# Substitution Series for an Antibody Fv Against a DUF4160 Domain-Containing Protein

## The starting design and how it sits

The target is a DUF4160 domain-containing protein; the sequence shown may be one domain of it.

Target sequence: MPTIRGFEKKKGFRFFFTSHDRGEEPHIHAEGSGGIMKVLLKDLSVEYSRGLTYSEERKILEIVERNRGFFIEEWRKFFKEK

The binder is an antibody Fv, a heavy and a light variable domain.

Starting binder, heavy then light: VH: QVQLQESGPGLVKPSETLSLTCTVSGGSISNGRYNWGWIRQPPGKGLEWIGSIYSSGDTDYNPSLKSRVTISVDTSKNQFSLKMNSMTAADTAVYYCARSQYFRDSETGRLNYISFAYWGQGTLVTVSS VL: QSALTQPPSVSGAPGQRVAISCTGSSANIGGGSAVHWYQQLPRTAPKLLIYGNSNRLSGVPDRFSGSQSGTSASLVITGLQPEDEADYFCQSLGISPPAHVFGTGTKVTVL

Folding the sequences together gives this model.
């Protein structure tokens, strides 16, 4: 059963990653408004986006950009990457 | 095509407050695709990020400058502004406004972040008695 | 935030290859933050060339390429042209505290 590392909602979106993400390029999942998005933390490129409007995608990207250092640090802790 | 233009005084006395404005044309400052920043460059030296303002109205500042910097937006004039308190000779620099954005790559269909892609021409601010 | 370290200058003859290093730390590049590259011609604003480590902005010649490994990044110019003579800056996002950090700058001289 996958372990989920979820973060406090920001502007109506949930941010998380799971134990199934081990070994992948560091990223963060965001979900809300019936959609989901996967953002790579190194460069903010969107790996996957489904069921989100353009406006919602941009809101998520702003949040990830502003919290990128925090998410990278939490990724490293969760996966014990140094 | 979007254009950015800095305006403000070229000379500021020590201890006074610098006020600069960036006027945006060819696009709306309230468009959620874009974020806006101020960067400075002392003559003959490198670039230093001062801070950014997002379409949400939220701001982030360089920690070394945060105590004396305020960035704001005036959507009715399509402008964003920089105020920097307590100016000293060390603050003499060319001040730039710039825009970063998200862009959908036509080949991959992926949305990518593009750092400061558009810059104003810069304005020299000298701090001198 | 400490600036990212670049060599002060590099030089090459027309047609040659030059490489510009950009060295950071675990607090930025080594922490997974992507690197962006800017060209600055004399008395002009910086112009973005490369974003996200290796992506050329539209209109940038393919003789410019970028890469990242570990705590460092590199900009390579092949087939060096006289118009490539400029200052070049790298930039990344610092992780703790989060702040945009520029490199110290490299002057490219075309001999």
């Amino acid at each position: 059963m996958p372990t989920i590392r979820g973060f406090e909602k920001k502007k109506g979106f949930r941010f998380f990653f799971t134990s199934h993400d081990r070994g992948e390029e560091p990223h963060i999942h965001a979900e809300g408004s019936g959609g989901i998005m996967k953002v790579l933390l190194k460069d903010l490129s969107v790996e996957y986006s489904r069921g989100l409007t353009y406006s919602e995608e941009r809101k998520i990207l702003e949040i990830v950009e502003r919290n990128r250092g925090f998410f990278i640090e939490e990724w490293r802790k969760f996966f014990k990457e140094k | 095509q979007v254009q950015l233009q800095e305006s403000g005084p070229g000379l500021v006395k020590p201890s006074e407050t610098l006020s600069l404005t960036c006027t945006v044309s060819g696009g709306s400052i309230s468009n959620g695709r874009y974020n806006w920043g101020w960067i400075r460059q002392p003559p003959g030296k490198g670039l230093e990020w001062i801070g950014s303002i997002y379409s949400s109205g939220d701001t982030d500042y360089n920690p070394s400058l945060k105590s004396r910097v305020t960035i704001s937006v005036d959507t009715s004039k399509n402008q964003f502004s920089l105020k920097m308190n307590s100016m000293t000779a060390a603050d003499t620099a060319v001040y730039y406004c710039a825009r970063s954005q998200y862009f959908r790559d036509s080949e991959t269909g992926r949305l990518n972040y593009i750092s400061f892609a558009y810059w104003g021409q810069g304005t020299l601010v000298t701090v001198s008695s | 935030q400490s600036a990212l370290t670049q060599p002060p200058s590099v030089s090459g003859a027309p047609g040659q290859r030059v490489a510009i290093s950009c060295t950071g730390s675990s607090a930025n590049i080594g922490g997974g933050s992507a690197v962006h590259w800017y060209q600055q011609l004399p008395r002009t604003a910086p112009k973005l060339l490369i974003y996200g480590n290796s992506n050329r902005l539209s209109g940038v010649p393919d003789r410019f390429s970028g890469s990242q490994s570990g705590t460092s990044a590199s900009l390579v110019i092949t087939g060096l042209q006289p118009e490539d003579e400029a200052d070049y800056f790298c930039q990344s996002l610092g992780i703790s505290p989060p702040a945009h950090v520029f490199g110290t700058g490299t002057k490219v001289t075309v001999l």

Residues are numbered sequentially along each chain as shown, not by an antibody numbering scheme. Structures and outcomes alike are computed, not measured: each effect comes from comparing how a structure prediction model rates the interfaces. Whether any of these designs binds in reality is unknown.

In the predicted complex, the heavy chain covers a charged helical stretch of the target and a neighbouring loop. In CDR-H2, heavy Tyr54 lies against target Glu62, Glu65 and Arg66, heavy Ser56 hydrogen-bonds to target Glu62, and heavy Asp58 and Asp60 form salt bridges with target Arg66. In CDR-H3, heavy Tyr102 and Leu111 rest on target Leu61, heavy Arg104 pairs with target Glu57, and heavy Tyr113 covers target Leu44. The light chain holds the other side, with Ser33 hydrogen-bonded to target Arg68 and Ile95 set against target Gly69, Ile72 and Glu73.

Each step below starts from the running best, which at the outset is this starting design.

## Step 1: heavy Asp60 to Asn

The binder bearing heavy Asp60 to Asn is predicted to engage the target less tightly than the running best does, so the starting design stands. Heavy Asp60, in CDR-H2, forms a salt bridge with target Arg66. The asparagine has no reliably placed contact in the model. A likely reason is charge: asparagine is similar in size but neutral, so it cannot form that salt bridge.

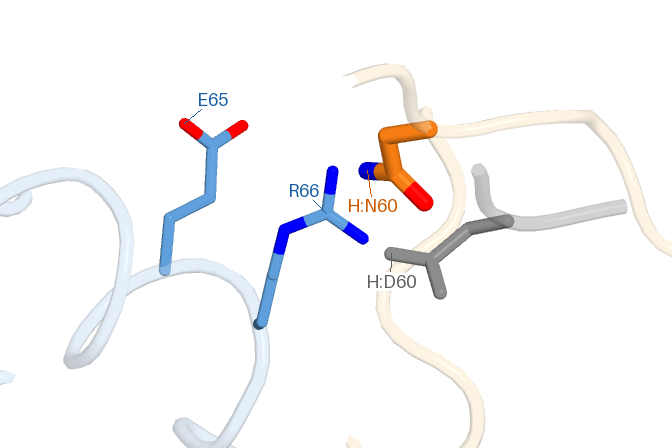
Heavy Asp60 to Asn, with the old side chain in gray, the new one in orange and target residues Glu65 and Arg66 in blue. Dashes in these pictures mark polar contacts in a single prediction; the discussion ignores those that don't recur across predictions.

## Step 2: heavy Tyr113 to Leu with light Ser26 to Thr

Together, heavy Tyr113 to Leu and light Ser26 to Thr appear to impair predicted binding to the target severely, and neither is kept. Heavy Tyr113, in CDR-H3, covers target Leu44, while light Ser26, in CDR-L1, only grazes target Arg76. Neither replacement settles into a trustworthy position. Loss of the aromatic ring over target Leu44 may contribute, but the pair cannot be separated here.

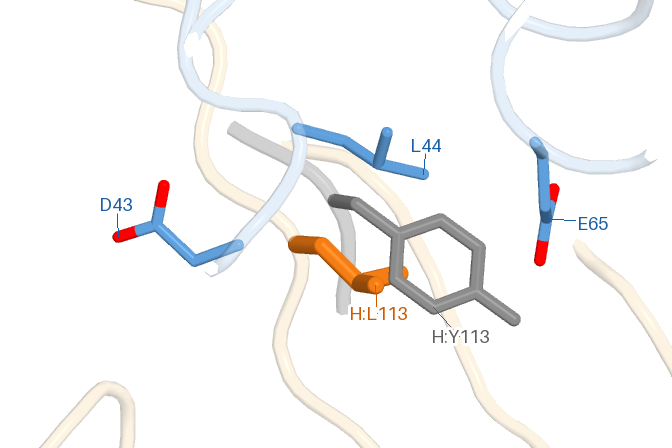
Heavy Tyr113 to Leu, shown with target residues Asp43, Leu44 and Glu65.

## Step 3: heavy Tyr113 to Asn

When heavy Tyr113 to Asn is introduced into the running best, predicted binding to the target is weakened, and the tyrosine is retained. The substitution is made alone, so the loss belongs to this position. The tyrosine's contact with target Leu44 gives way to an asparagine whose placement is uncertain. Asparagine is small and polar, and probably a poor cover for a greasy leucine.

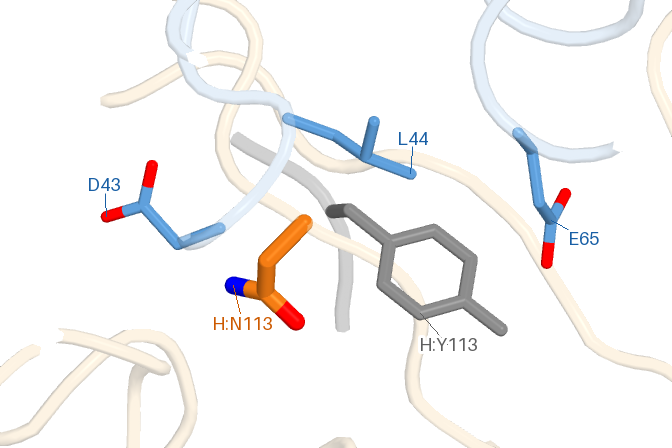
Heavy Tyr113 to Asn, shown with target residues Asp43, Leu44 and Glu65.

## Step 4: heavy Asp60 to Glu with heavy Asn112 to Glu

The binder bearing heavy Asp60 to Glu and heavy Asn112 to Glu is predicted to engage the target far less tightly than the running best does, so both are dropped. Heavy Asp60 pairs with target Arg66; heavy Asn112, in CDR-H3, merely skims target Ser45. Neither glutamate is confidently placed. Glutamate keeps the negative charge at position 60 but is longer, which may not suit the site. The second substitution could equally be responsible.

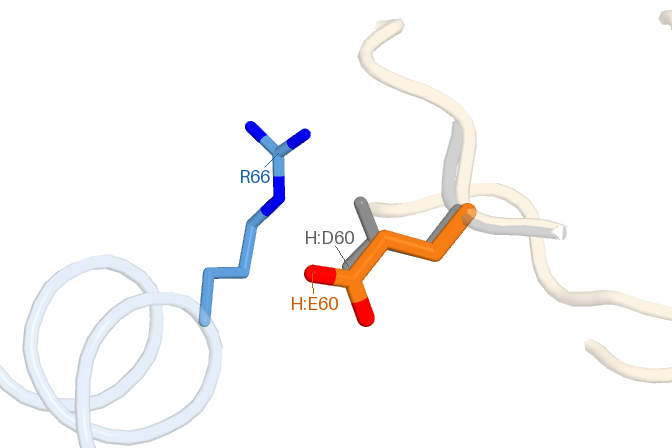
Heavy Asp60 to Glu, with the variant laid onto the earlier design's pose and target residue Arg66 shown.

## Step 5: heavy Asp60 to Arg with heavy Arg104 to Asn

Heavy Asp60 to Arg combined with heavy Arg104 to Asn appears to impair predicted binding to the target by a large margin, and the running best is unchanged. Two salt bridges are at stake: heavy Asp60 with target Arg66, and heavy Arg104, in CDR-H3, with target Glu57. The first substitution puts a positive charge near a target arginine, and the second removes the charge that answers a target glutamate. Both changes plausibly hurt, though their shares are unknown and the new side chains are poorly resolved.

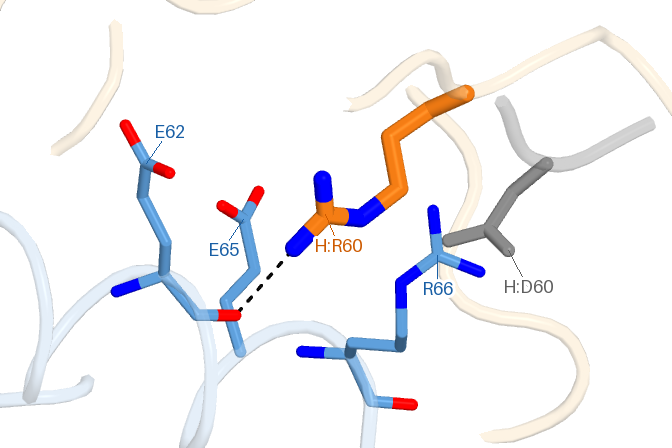
Heavy Asp60 to Arg, shown with target residues Glu62, Glu65 and Arg66.

## Step 6: heavy Tyr113 to Met

When heavy Tyr113 to Met is introduced into the running best, predicted binding to the target is greatly weakened, and the tyrosine stays. Methionine is greasy and fairly long, so it might seem a reasonable partner for target Leu44, yet the model finds no dependable position for it. Since it is the only change, the result suggests that hydrophobic character alone does not replace the aromatic ring.

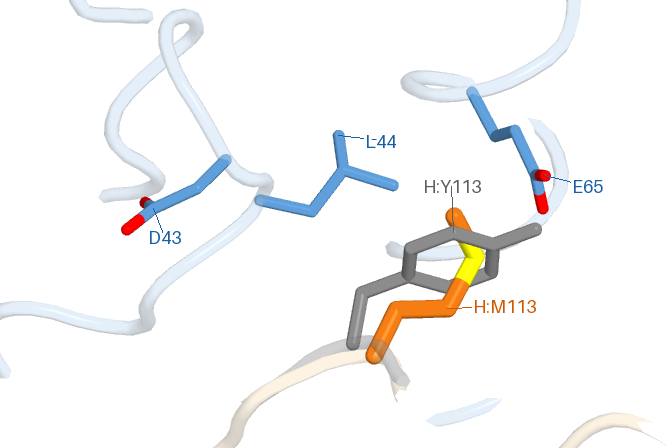
Heavy Tyr113 to Met, shown with target residues Asp43, Leu44 and Glu65.

## Step 7: light Ile95 to Phe

The binder bearing light Ile95 to Phe is predicted to engage the target far less tightly than the running best does, so the isoleucine remains. Light Ile95, in CDR-L3, nestles against target Gly69, Ile72 and Glu73. Phenylalanine is also hydrophobic, but its contacts cannot be read with confidence. The likeliest objection is size: the ring may be too bulky for this spot.

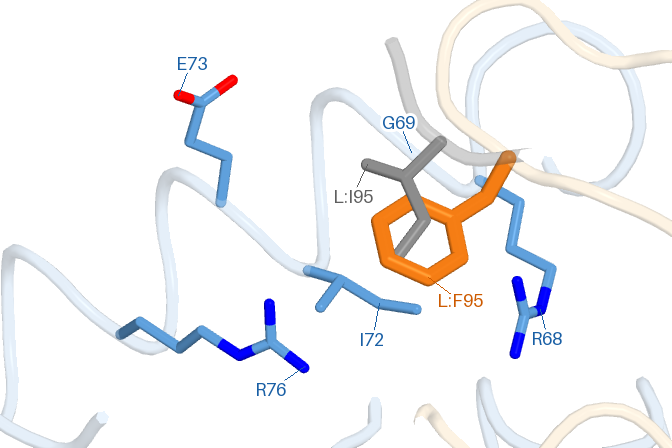
Light Ile95 to Phe, shown with target residues Arg68, Gly69, Ile72, Glu73 and Arg76.

## Step 8: heavy Ser56 to Lys

Heavy Ser56 to Lys appears to impair predicted binding to the target severely and is not carried forward. Heavy Ser56, in CDR-H2, hydrogen-bonds to target Glu62. A lysine could in principle attract that glutamate, but no such contact is reliably predicted. The longer side chain may simply not fit where a small serine does.

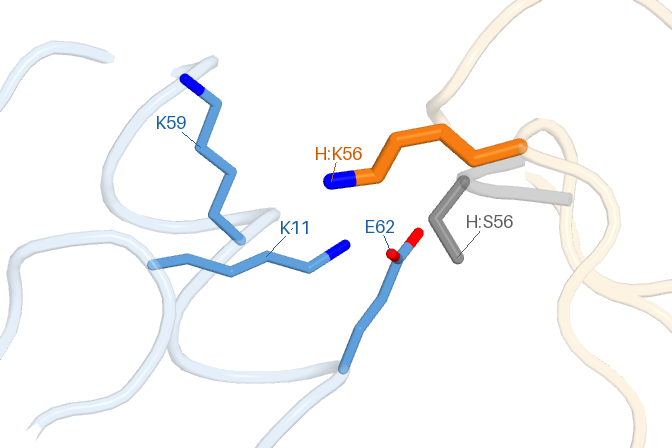
Heavy Ser56 to Lys, shown with target residues Lys11, Lys59 and Glu62.

## Step 9: heavy Tyr54 to Lys with light Ile95 to Thr

When heavy Tyr54 to Lys and light Ile95 to Thr are introduced into the running best, predicted binding to the target is greatly weakened, and both are rejected. Heavy Tyr54, in CDR-H2, lies across target Glu62, Glu65 and Arg66, while light Ile95 sits against target Gly69, Ile72 and Glu73. Neither new side chain has a well-defined position. The pair gives up an aromatic surface on one chain and hydrophobic surface on the other, and either loss could matter.

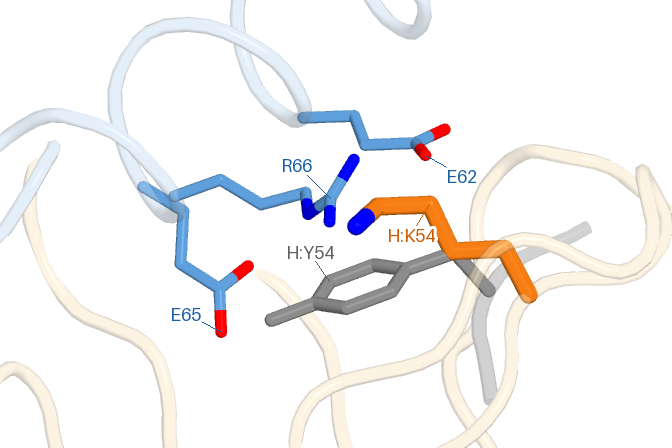
Heavy Tyr54 to Lys, with the variant laid onto the earlier design's pose and target residues Glu62, Glu65 and Arg66 shown.

## Step 10: heavy Tyr102 to Val

The binder bearing heavy Tyr102 to Val is predicted to engage the target far less tightly than the running best does, so the tyrosine is kept. Heavy Tyr102, in CDR-H3, rests on target Leu61 and hydrogen-bonds to target Glu65. Valine cannot make a side-chain hydrogen bond and is much smaller, and its placement is unclear. The loss of aromatic bulk over target Leu61 is a plausible cause.

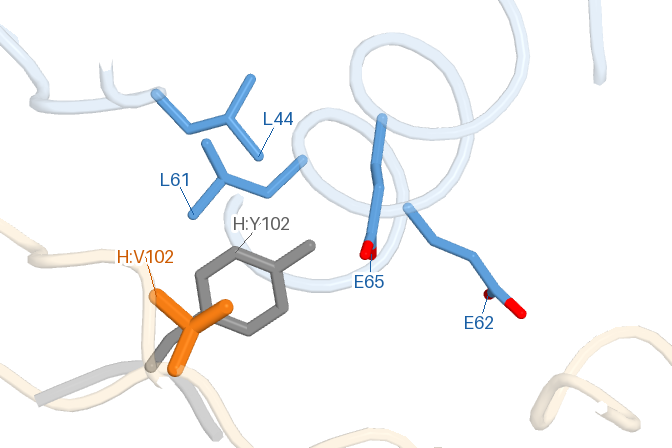
Heavy Tyr102 to Val, shown with target residues Leu44, Leu61, Glu62 and Glu65.

## Step 11: light Ser26 to Asp with light Gly52 to Tyr

Light Ser26 to Asp together with light Gly52 to Tyr appears to impair predicted binding to the target severely, and neither is adopted. Both original residues sit at the margin: light Ser26, in CDR-L1, grazes target Arg76, and light Gly52, in CDR-L2, brushes target Asp43. The new side chains have no settled contacts. So large a loss from such slight contacts is not explained by the contacts themselves; crowding by the much larger tyrosine is one possibility.

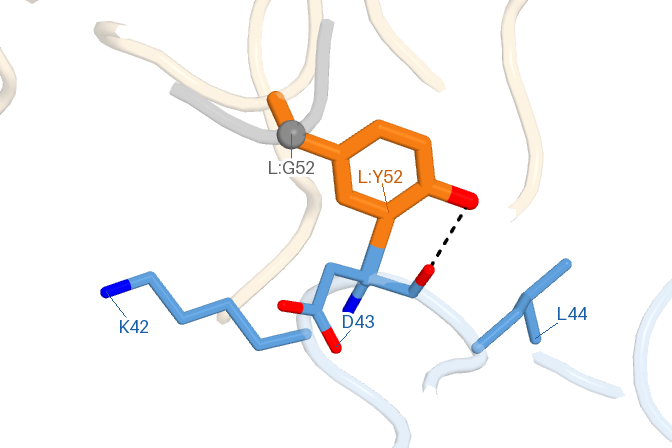
Light Gly52 to Tyr, shown with target residues Lys42, Asp43 and Leu44.

## Step 12: heavy Tyr102 to Phe with light Gly30 to Ser

When heavy Tyr102 to Phe and light Gly30 to Ser are introduced into the running best, predicted binding to the target is improved, and both are carried forward. Heavy Phe102 gives up the hydrogen bond to target Glu65 but now touches target Leu44 as well as Leu61. Light Ser30, in CDR-L1, loses the backbone hydrogen bond that Gly30 made to target Arg76, while the backbone of light Leu93 gains one to target Arg68. A less polar ring may suit the two leucines, but the gain belongs to the pair, not to either substitution alone.

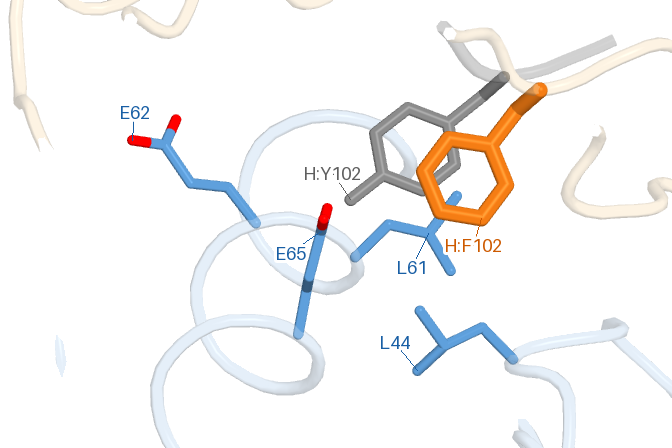
Heavy Tyr102 to Phe, shown with target residues Leu44, Leu61, Glu62 and Glu65.

## Step 13: light Gly32 to Tyr

The binder bearing light Gly32 to Tyr is predicted to engage the target more tightly than the running best does, and the tyrosine joins the two substitutions already held. Light Gly32, in CDR-L1, only brushes target Lys42, Arg68 and Arg76. Light Tyr32 lies against target Pro26, Ile72 and Arg76, hydrogen-bonds to target Glu81, and makes a backbone hydrogen bond to target Arg68. Light Gln68 also gains a hydrogen bond to target Lys42. Heavy Leu111 loses its contact with target Leu61, and light Gly31 its backbone hydrogen bond to target Arg76. The large aromatic side chain probably more than repays these losses.

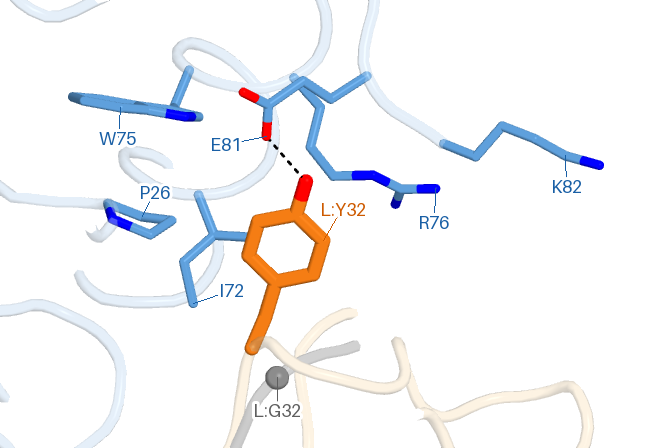
Light Gly32 to Tyr, shown with target residues Pro26, Ile72, Trp75, Arg76, Glu81 and Lys82.

## Step 14: heavy Tyr113 to Gln

Heavy Tyr113 to Gln appears to impair predicted binding to the target by a large margin, leaving the running best as it is. The tyrosine still covers target Leu44 in this improved background, and the glutamine that replaces it has no firm placement. Glutamine is polar and lacks a ring, so it is probably a weak partner for leucine.

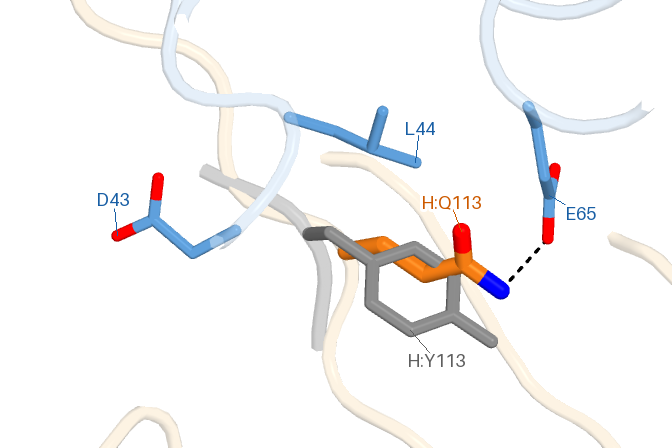
Heavy Tyr113 to Gln, shown with target residues Asp43, Leu44 and Glu65.

## Step 15: light Ser96 to Arg

When light Ser96 to Arg is introduced into the running best, predicted binding to the target is left essentially unchanged, and the serine is kept. Light Ser96, in CDR-L3, has no lasting contact with the target. The arginine reaches only a glancing contact with target Phe70 and Glu73, while light Gln68 loses its hydrogen bond to target Lys42. Opposite charge near target Glu73 evidently yields no stable salt bridge in the model, which may be why nothing is gained.

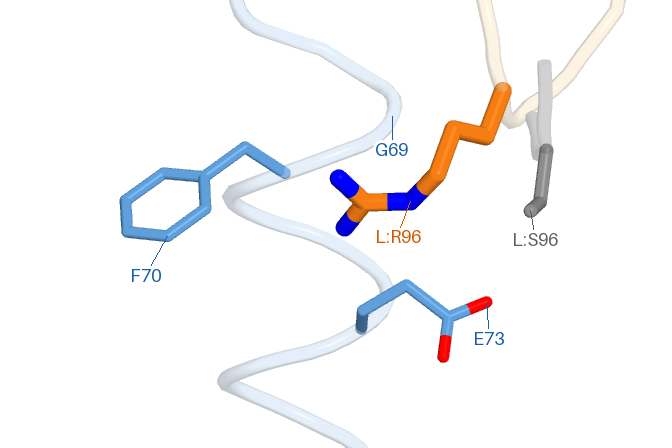
Light Ser96 to Arg, shown with target residues Gly69, Phe70 and Glu73.

## Step 16: heavy Ser55 to Asp

The binder bearing heavy Ser55 to Asp is predicted to engage the target more tightly than the running best does, and the aspartate is added to the substitutions carried forward. Heavy Ser55, in CDR-H2, has only a fleeting contact with target Glu62. Heavy Asp55 instead lies against target Arg58 and forms a salt bridge with it. The new pairing of opposite charges is the likely source of the gain.

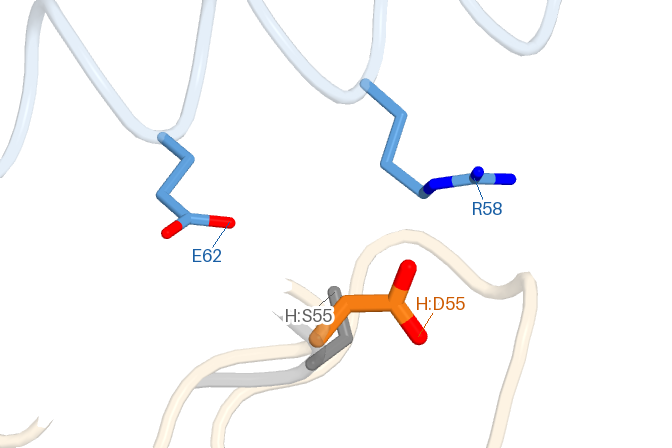
Heavy Ser55 to Asp, shown with target residues Arg58 and Glu62.

## Step 17: heavy Tyr113 to Arg with light Ile95 to Leu

Heavy Tyr113 to Arg combined with light Ile95 to Leu appears to impair predicted binding to the target severely, and both are discarded. The direct contacts look favourable: heavy Arg113 still covers target Leu44 and adds a salt bridge with target Glu65, and light Leu95 keeps the isoleucine's contacts with target Gly69 and Ile72. Elsewhere, heavy Phe102 loses its contact with target Leu44, and light Gly94 its backbone hydrogen bond to target Arg68. These losses hardly account for so large a drop, and the two substitutions cannot be told apart.

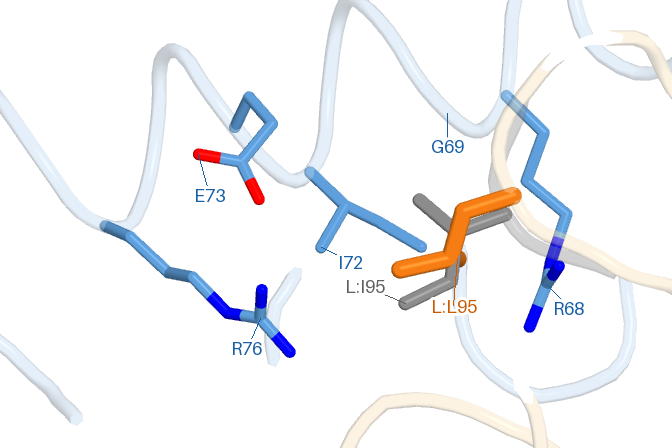
Light Ile95 to Leu, shown with target residues Arg68, Gly69, Ile72, Glu73 and Arg76.

## Step 18: light Ser33 to Asn

When light Ser33 to Asn is introduced into the running best, predicted binding to the target is weakened, and the serine remains. Light Ser33, in CDR-L1, hydrogen-bonds to target Arg68. The asparagine is also polar but only skims target Lys42 and Arg68. Its larger size may disturb a contact that the small serine makes well.

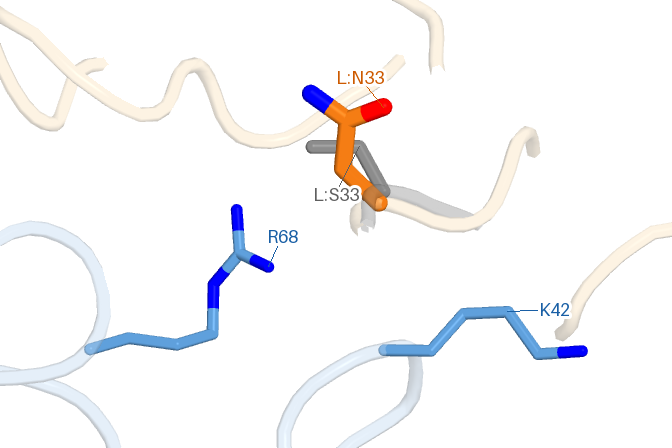
Light Ser33 to Asn, shown with target residues Lys42 and Arg68.

## The final design

The overall best is the design from the heavy Ser55 to Asp step. It carries heavy Ser55 to Asp and Tyr102 to Phe, and light Gly30 to Ser and Gly32 to Tyr. It is predicted to bind far better than the starting design, although its modelled interface is only moderately confident.

Final binder, heavy then light: VH: QVQLQESGPGLVKPSETLSLTCTVSGGSISNGRYNWGWIRQPPGKGLEWIGSIYDSGDTDYNPSLKSRVTISVDTSKNQFSLKMNSMTAADTAVYYCARSQFFRDSETGRLNYISFAYWGQGTLVTVSS VL: QSALTQPPSVSGAPGQRVAISCTGSSANISGYSAVHWYQQLPRTAPKLLIYGNSNRLSGVPDRFSGSQSGTSASLVITGLQPEDEADYFCQSLGISPPAHVFGTGTKVTVL

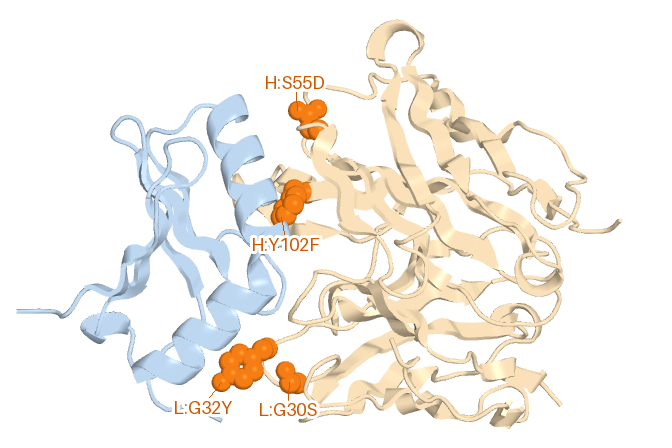
The whole final complex, with the target in pale blue, the binder in pale orange and the side chains that differ from the start as orange spheres.

## What this target wants from a binder

The predictions favor a binder that matches the target's alternating charges and covers its few greasy patches with well-fitted side chains.

At heavy 113, over target Leu44, they favor tyrosine. Asparagine, methionine and glutamine each do worse alone, and leucine and arginine do worse in company. At heavy 102, an aromatic residue over target Leu61 looks important: valine fares badly, while phenylalanine appears in an improved pair.

In CDR-H2, negative charge suits the target's arginines. Aspartate at heavy 55 answers target Arg58, and aspartate at heavy 60 answers target Arg66. At position 60, neutral asparagine is worse, and glutamate and arginine fail in pairs, so both charge and length may count. Heavy 56 favors a small serine beside target Glu62 over a lysine.

On the light chain, tyrosine at position 32 gains broad contact around target Pro26, Ile72 and Arg76. Serine at 33 is preferred to asparagine near target Arg68. Isoleucine at 95 suits target Gly69 and Ile72; phenylalanine is clearly worse, while the evidence against threonine and leucine is clouded by their partners. Position 96 tolerates arginine without benefit.

What the predictions advise against is replacing the ring at heavy 113, setting positive charge against target Arg66, and forcing bulk into snug sites. They also caution that a new salt bridge does not guarantee a better design, as arginine at heavy 113 shows.